Tuning a minibinder against a Kribbella macro domain protein

The target is a macro domain-containing protein from Kribbella: MPIIFQSPGTDLFHSGAQILVNPVNTRGVMGAGLARQFKRHYPGMFAAYRDRCRAGLVQIGAIDVHVIQDGLPSRVIIANFPTKEHWRHASQLQWIELGLVALRQMIIESHARSIAVPPLGCGLGGLDWDEVSSRIVQSMIPVAEIGIDVLLYPPAAP

The starting design is a 74-residue minibinder: MEEFTDEDIDELIEIIAKNGGFGVFIDSDPDDPEYSINVFPSEEALRKYLEKFRKDPEILKKMLEIAKKRYLKR

A model of the two together, with the target as the first chain:
């Protein structure tokens, strides 16, 4: 099964994937970009994420996972993937690499059949998409090999 | 007196790892279709995380109770 790159600008929320990855900080703010869209779509998830951040329960390298049904016929899994400690700070590639290990474990344990992955630590985080996407692809190969669809969403503009 | 011992931490990690991962539930009802979980890249990362709360055992007690309910009785 391939890992599939979507066209730049494609809407992750219309992916149909069971797992949606949300790049976040550990300070409990979803104020801009994709994270703000996640807050808008899933306000209950945001409130829980914020409370967990305030309690020190969200950290780099681990995935803050929220399983949501919200009256839908099938559940949605939101994987809050910390790429920054603070929204004004740069990301680090090693933080992405650690988070990807945890993300792979989460995917396998969830029994989900599909995941949508946005840019992690790019844009304001300062990481190069070519390097980050290479790490995502390498980490997701075992996931794709067991038949799970991996949809990558490149940034809209380099 | 109220701190989690090394044996309590070992027990929590063993329950979690035996069930296929390094995910810990914090405030979820095991019977609730909606829940939250933290997933870690390794047992070492999970242990480091739990050590942060050793002197605030209310969180660790909740984690242990949920893990037991979810994984040891079904």
């Amino acid at each position: 099964m391939p890992i599939i790159f979507q066209s730049p600008g494609t809407d992750l929320f219309h992916s149909g994937a069971q797992i949606l990855v949300n790049p976040v900080n550990t300070r409990g703010v979803m104020g801009a970009g994709l994270a703000r869209q996640f807050k808008r779509h899933y306000p209950g998830m945001f409130a829980a994420y914020r409370d967990r951040c305030r309690a020190g329960l969200v950290q780099i390298g681990a995935i803050d996972v929220h399983v949501i049904q919200d009256g839908l016929p099938s559940r949605v899994i939101i994987a809050n993937f910390p790429t920054k400690e603070h929204w004004r700070h740069a990301s680090q590639l090693q933080w992405i690499e650690l988070g990807l290990v945890a993300l792979r474990q989460m995917i396998i344990e969830s029994h989900a059949r599909s995941i949508a992955v946005p840019p992690l630590g790019c844009g304001l985080g300062g990481l190069d998409w070519d390097e980050v996407s290479s790490r995502i692809v390498q980490s997701m190969i075992p996931v794709a090999e067991i038949g799970i669809d991996v949809l990558l969403y490149p940034p809209a503009a380099p | 007196m109220e701190e989690f011992t090394d044996e309590d931490i070992d027990e929590l990690i063993e329950i979690i790892a035996k069930n296929g991962g390094f995910g810990v539930f914090i405030d979820s009802d095991p019977d609730d279709p909606e829940y939250s979980i933290n997933v870690f890249p390794s047992e070492e990362a999970l242990r480091k995380y739990l050590e942060k709360f050793r002197k605030d055992p209310e969180i660790l007690k909740k984690m242990l109770e949920i893990a037991k309910k979810r994984y040891l009785k079904r």

All structures and effects on binding here are computed estimates, untested by experiment.

The first candidate is Tyr35→Asp, in the binder's second strand, where tyrosine pairs backbone to backbone with the target's Val67 and rests against it. The predicted effect on binding is strongly unfavorable. No reliable pose emerges, perhaps because a short, charged side chain covers valine poorly. The starting design remains the parent, the best design so far.

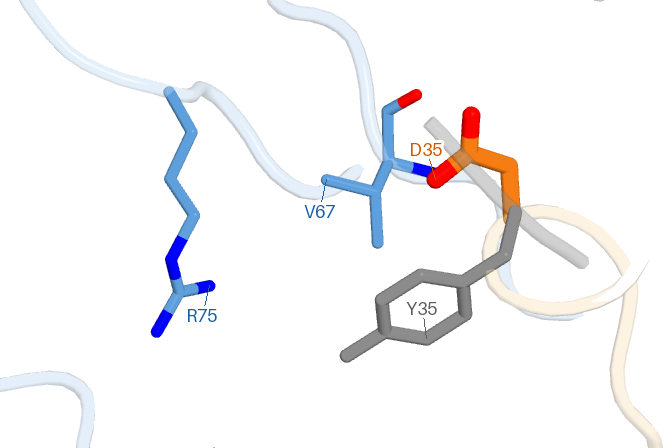
Tyr35→Asp near the target's Val67 and Arg75, with the old side chain gray, the new one orange and target residues blue. The close-ups each come from a single predicted structure, whose polar contacts are dashed; the text follows the consensus of the predictions, so the two can differ.

Next is Tyr35→Arg + Ser36→Asp + Phe40→Gln. Ser36 hydrogen-bonds to the target's His66, and Phe40, in the loop after the strand, lies against its Gln59 and Ala62. For predicted binding, the trio is very harmful. The complex is too uncertain to read, and no single mutation can be blamed.

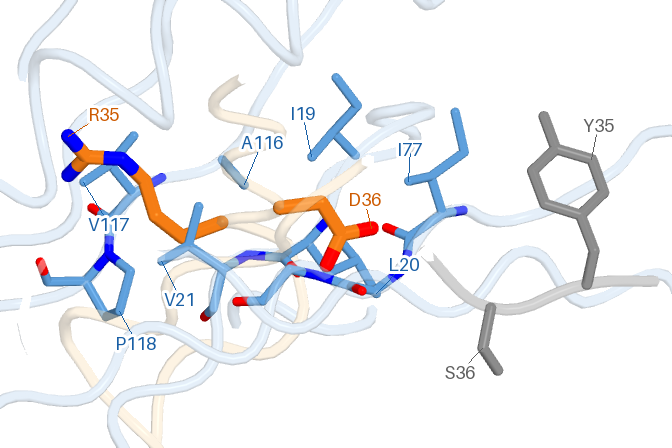
Tyr35→Arg and Ser36→Asp laid onto the parent's pose, with target residues including Val21, Ile77 and Ala79.

Tyr35→Asn swaps the ring on the target's Val67 for a small, neutral amide. The computed call is that binding is far down. Placement is again doubtful, suggesting that aspartate's charge was not the whole problem and that the ring itself matters.

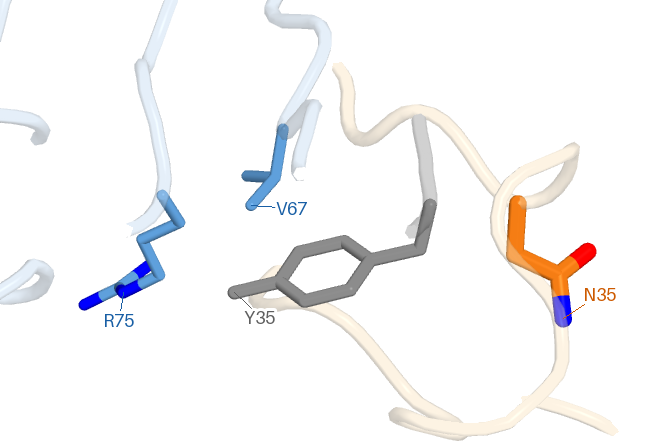
Tyr35→Asn laid onto the parent's pose, near the target's Val67 and Arg75.

Val39→Asn changes a strand residue that pairs with the backbone of the target's Ile63 and nestles against its Gln105 and Met106. Modelled in complex, this variant seems a much weaker binder. It finds no dependable pose, plausibly because burying a polar amide beside methionine is costly.

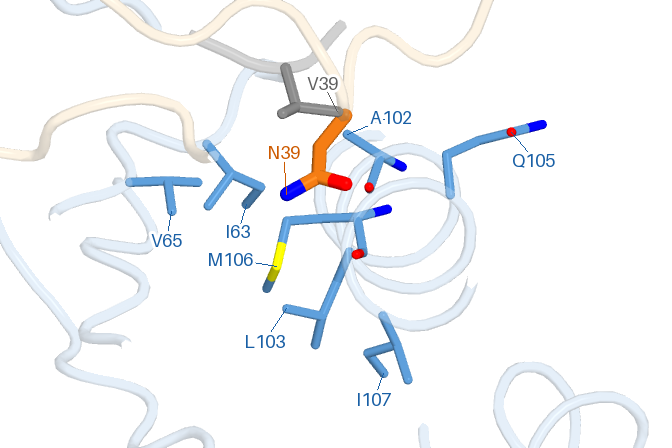
Val39→Asn laid onto the parent's pose, near the target's Ile63, Gln105 and Met106.

Glu34→Lys + Phe40→Trp + Ile59→Val spans strand, loop and third helix. Glu34 touches the target's Ile68 and Gln69 and hydrogen-bonds to the backbone at Gln69 and Asp70. Phe40 meets the target's Gln59 and Ala62, while Ile59 only grazes its Leu57. The expected effect is severely unfavorable. Without a trustworthy complex, the charge reversal and the size changes cannot be judged separately.

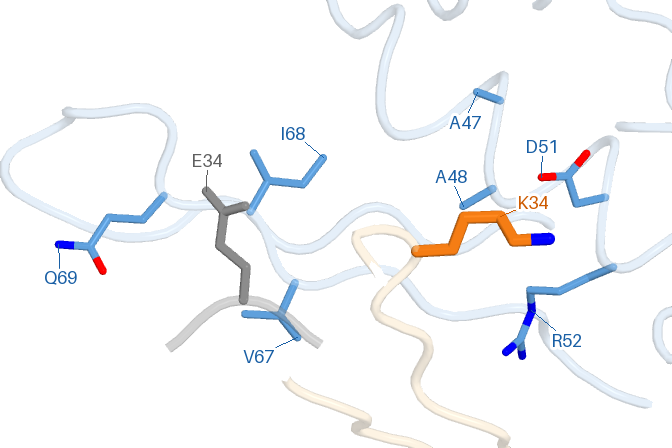
Glu34→Lys laid onto the parent's pose, near the target's Asp51, Arg52, Ile68 and Gln69.

In Ile26→Thr + Phe40→Leu + Pro41→Arg, the first-strand isoleucine leans on the target's Leu57, Phe40 on its Gln59 and Ala62, and the loop proline on its Val101 and Ala102. The combination is predicted to do great harm. Its pose is unresolved. Arginine seems ill suited to that nonpolar patch, though any of the three could be responsible.

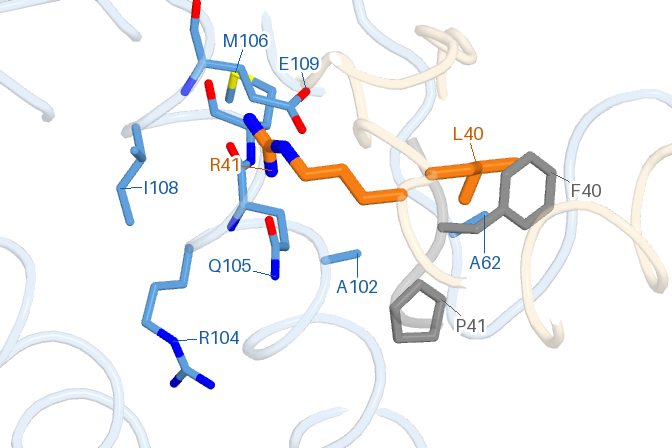
Pro41→Arg and Phe40→Leu laid onto the parent's pose, near the target's Ala62, Ala102 and Gln105.

Asn38→Gln lengthens a second-strand side chain that hydrogen-bonds to the backbone of the target's Leu57. Here the prediction is that binding is up. Glutamine instead lies against the target's Asp64 and hydrogen-bonds to it, probably thanks to its extra methylene. The binder's Pro33 also gains a backbone bond to the target's Asp70, while Phe40 leaves the target's Gln59. This candidate becomes the parent.

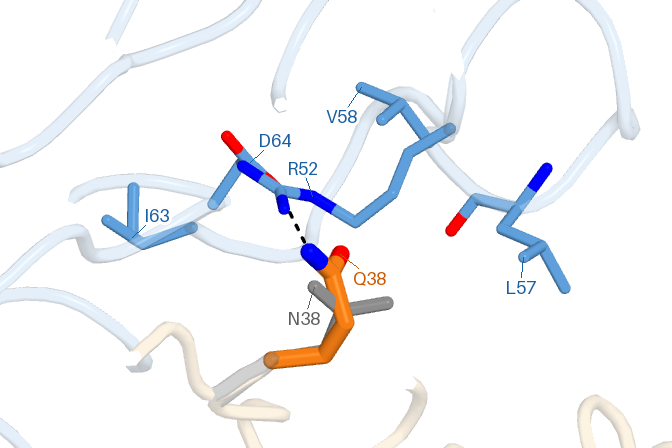
Asn38→Gln with the target's Arg52, Leu57 and Asp64.

Phe22→Met replaces a loop ring that sits against the target's Gln105. In the model, the variant seems no different as a binder. Methionine keeps that contact and adds a backbone hydrogen bond to the target's Glu109, so the ring appears dispensable. The parent stays.

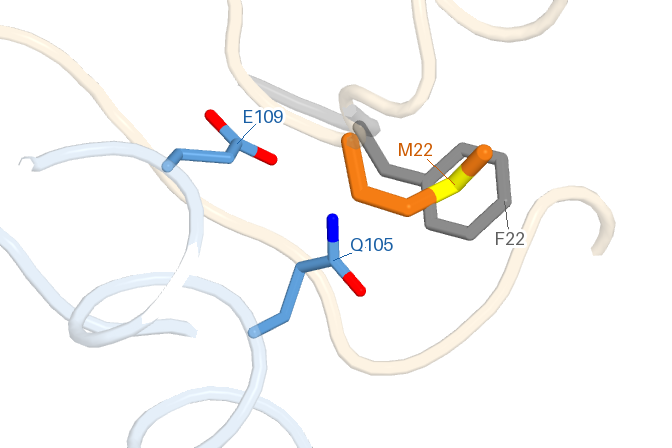
Phe22→Met with the target's Gln105 and Glu109.

Asp27→Ala + Ile37→Lys + Gln38→Tyr alters both strands. Asp27 forms a salt bridge with the target's Arg52, Ile37 pairs with and presses against its Val65, and Gln38 holds its Asp64. The computed effect is unfavorable. Alanine loses the salt bridge, and lysine keeps only the backbone pairing. Tyrosine touches the target's Leu57, Val58 and Asp64, but its hydrogen bond goes to Leu57's backbone, which the binder's Tyr49 releases. Together, the losses apparently outweigh the added packing.

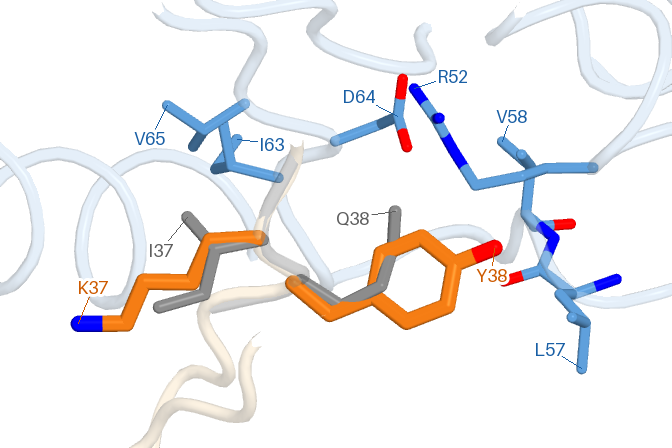
Gln38→Tyr and Ile37→Lys with the target's Leu57, Val58, Asp64 and Val65.

Phe40→Ile + Pro41→Val + Tyr49→His comes next. In the parent, Phe40 touches the target's Ala62 and Pro41 its Leu98, Val101 and Ala102. Tyr49, on the second helix, covers the target's Leu57 and Gln59 and bonds to Leu57's backbone. For modelled binding, the set is highly damaging. No convincing pose results. Both loop replacements are nonpolar, so shape may matter there, or histidine may fall short of tyrosine's reach.

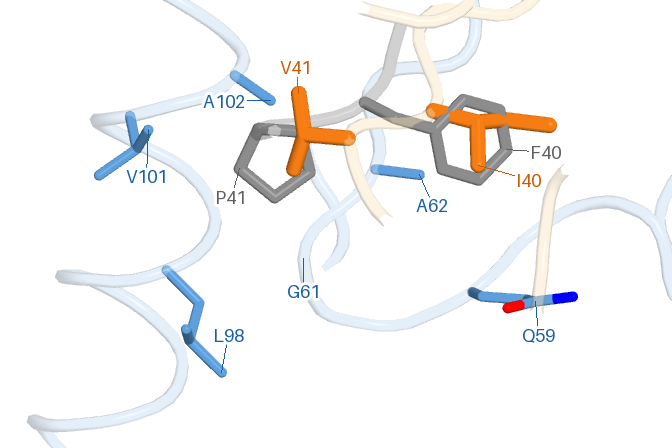
Pro41→Val and Phe40→Ile with the target's Ala62, Leu98, Val101 and Ala102.

Tyr35→Val + Val39→Phe + Pro41→Ser revisits three positions. Tyr35 now hydrogen-bonds to the target's Asp70 as well as covering its Val67. Val39 meets the target's Met106, and Pro41 its patch around Val101. Predicted binding falls sharply. The binder cannot be placed with confidence; a lost ring, crowding at 39 and a polar residue at 41 are all possible causes.

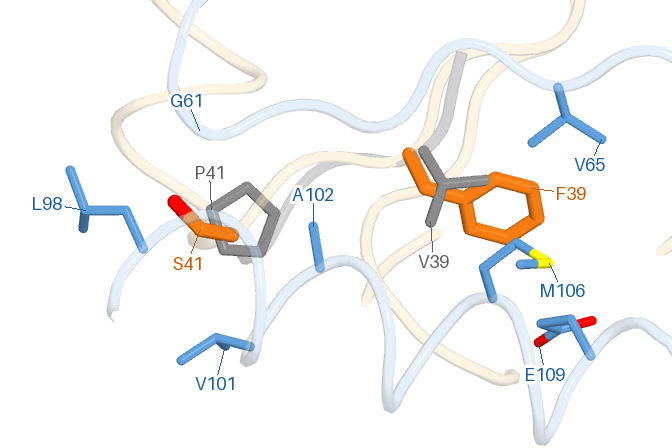
Val39→Phe and Pro41→Ser with the target's Val65, Val101, Ala102 and Met106.

Gln38→Gly removes the side chain that bonds to the target's Asp64. The modelled variant looks like a far weaker binder, with no settled pose. Beyond giving up that bond, glycine's flexibility may loosen the strand.

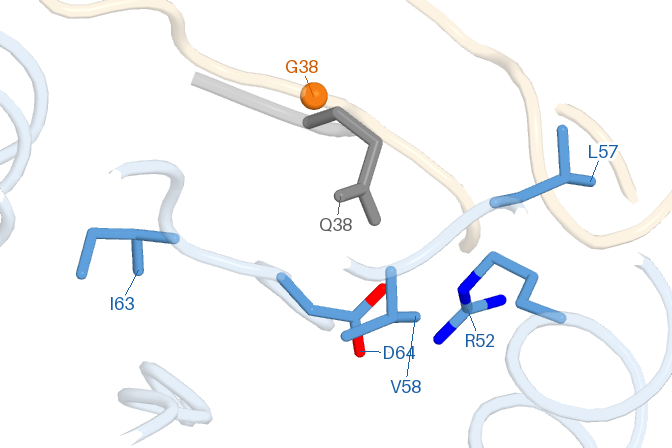
Gln38→Gly laid onto the parent's pose, near the target's Arg52, Leu57 and Asp64.

Gln38→Ser puts a short hydroxyl in place of the amide on the target's Asp64. The predicted effect is unfavorable. Serine hydrogen-bonds to the target's Arg52 instead. Like the original asparagine, it finds another partner, which suggests that reaching Asp64 is what makes glutamine useful.

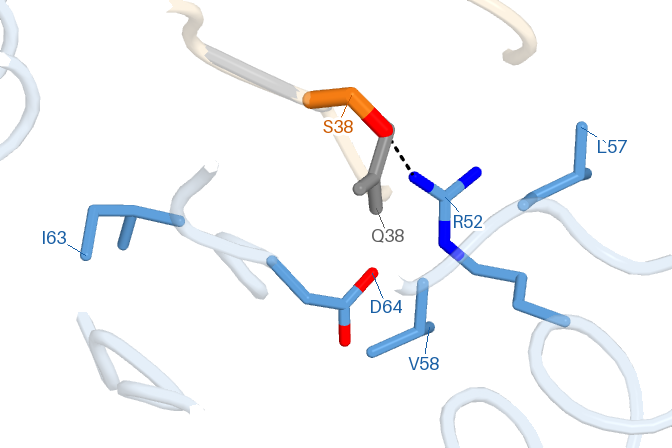
Gln38→Ser with the target's Arg52 and Asp64.

Tyr35→Gln tries a longer amide where the ring contacts the target's Val67 and Asp70. For computed binding, this is very harmful, leaving no credible pose. Glutamine can form hydrogen bonds, so the likelier deficit is tyrosine's broad, flat surface.

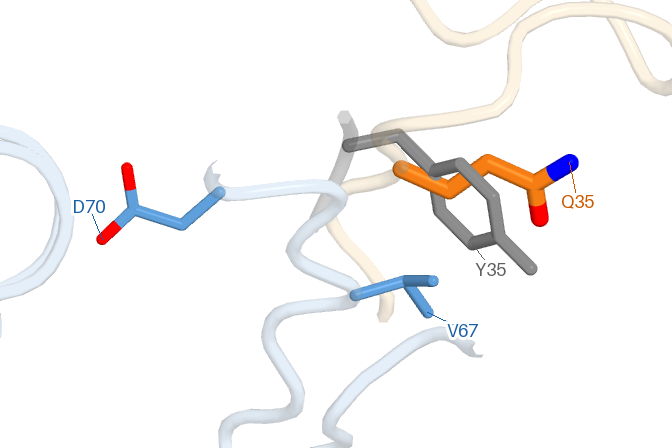
Tyr35→Gln with the target's Val67 and Asp70.

Glu34→Leu replaces a strand carboxylate that, in this parent, hydrogen-bonds to the target's His66 and lies along it and Ile68. The model's call is that binding is down. Leucine touches the target's Gly44 instead, and the binder's Ser36 and Tyr49 lose hydrogen bonds too. A polar partner for His66 seems preferable to a purely greasy one.

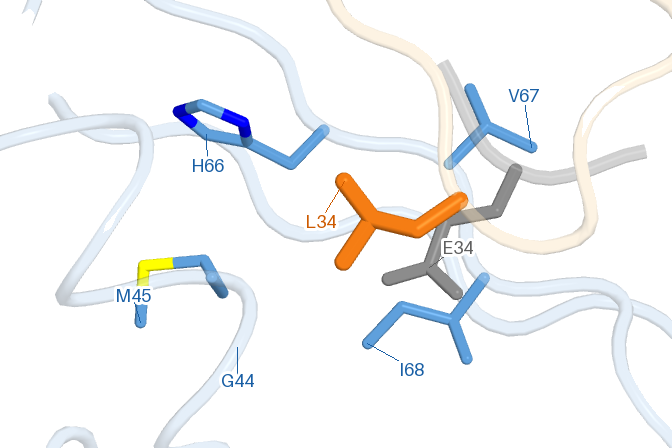
Glu34→Leu with the target's Gly44, His66 and Ile68.

Pro33→Lys sits in the loop just before the second strand, where proline touches the target's Gln69 and Asp70 and makes backbone bonds with both. In the predicted complex, the variant seems a stronger binder. Lysine keeps the backbone bonds and lies against Asp70. Opposite charges may help, but no salt bridge appears and contacts elsewhere are both gained and lost, so the reason is uncertain. This becomes the parent.

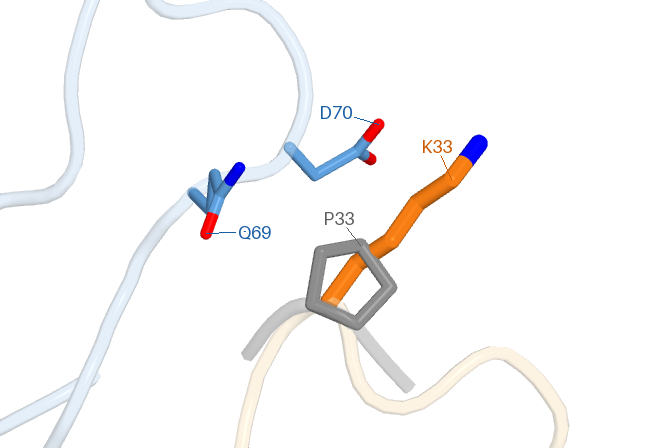
Pro33→Lys with the target's Gln69 and Asp70.

In Asp6→Glu + Phe22→Thr + Ile26→Val, the first-helix aspartate has no lasting target contact, Phe22 rests on the target's Gln105, and Ile26 on its Arg52 and Leu57. The expected effect is favorable, and all three are carried forward. Glu6 stays clear of the target, Val26 only brushes its Arg52, and Thr22 makes a backbone hydrogen bond to its Glu109. Methionine made that bond without benefit, so the contacts do not explain the gain, and no one mutation earns the credit.

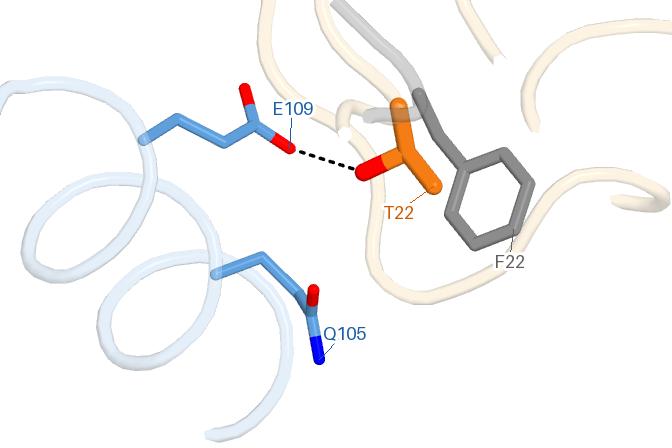
Phe22→Thr with the target's Gln105 and Glu109.

That candidate is the best overall, carrying Asp6→Glu + Phe22→Thr + Ile26→Val + Pro33→Lys + Asn38→Gln. It is predicted to bind far better than the starting design, with a confidently modelled interface.

Its sequence is: MEEFTEEDIDELIEIIAKNGGTGVFVDSDPDDKEYSIQVFPSEEALRKYLEKFRKDPEILKKMLEIAKKRYLKR

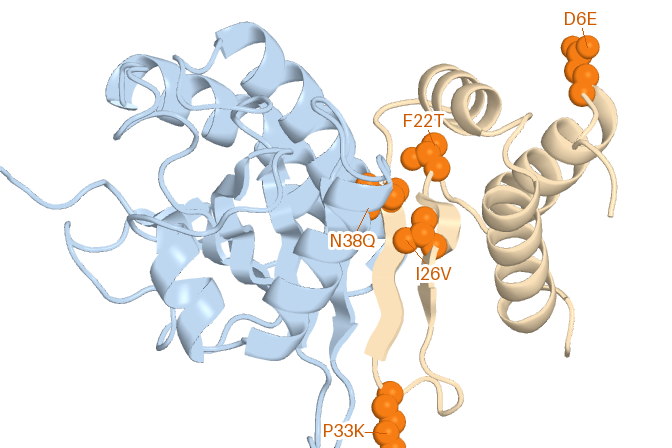
The final complex, with the target pale blue, the binder pale orange and side chains that differ from the start as orange spheres.

For this target, the predictions favor a binder strand that pairs with the target's own, backbone to backbone, through binder positions 35, 37 and 39 opposite Val67, Val65 and Ile63. Along that strand, they favor tyrosine at 35 over the target's Val67, a compact nonpolar valine at 39 against its Met106, glutamine at 38 to reach its Asp64, and glutamate at 34 for its His66. Just before the strand, lysine at 33 is preferred to proline beside the target's Asp70.

The binder's Phe40 on the target's Ala62, Pro41 on its patch around Val101, and Tyr49 and Phe53 on its Leu57 also look worth keeping, though none was changed alone. Position 22 appears more forgiving. The models argue against trading Tyr35 for an acid or amide, making 39 polar, shortening 38, or replacing the charge at 34 with leucine.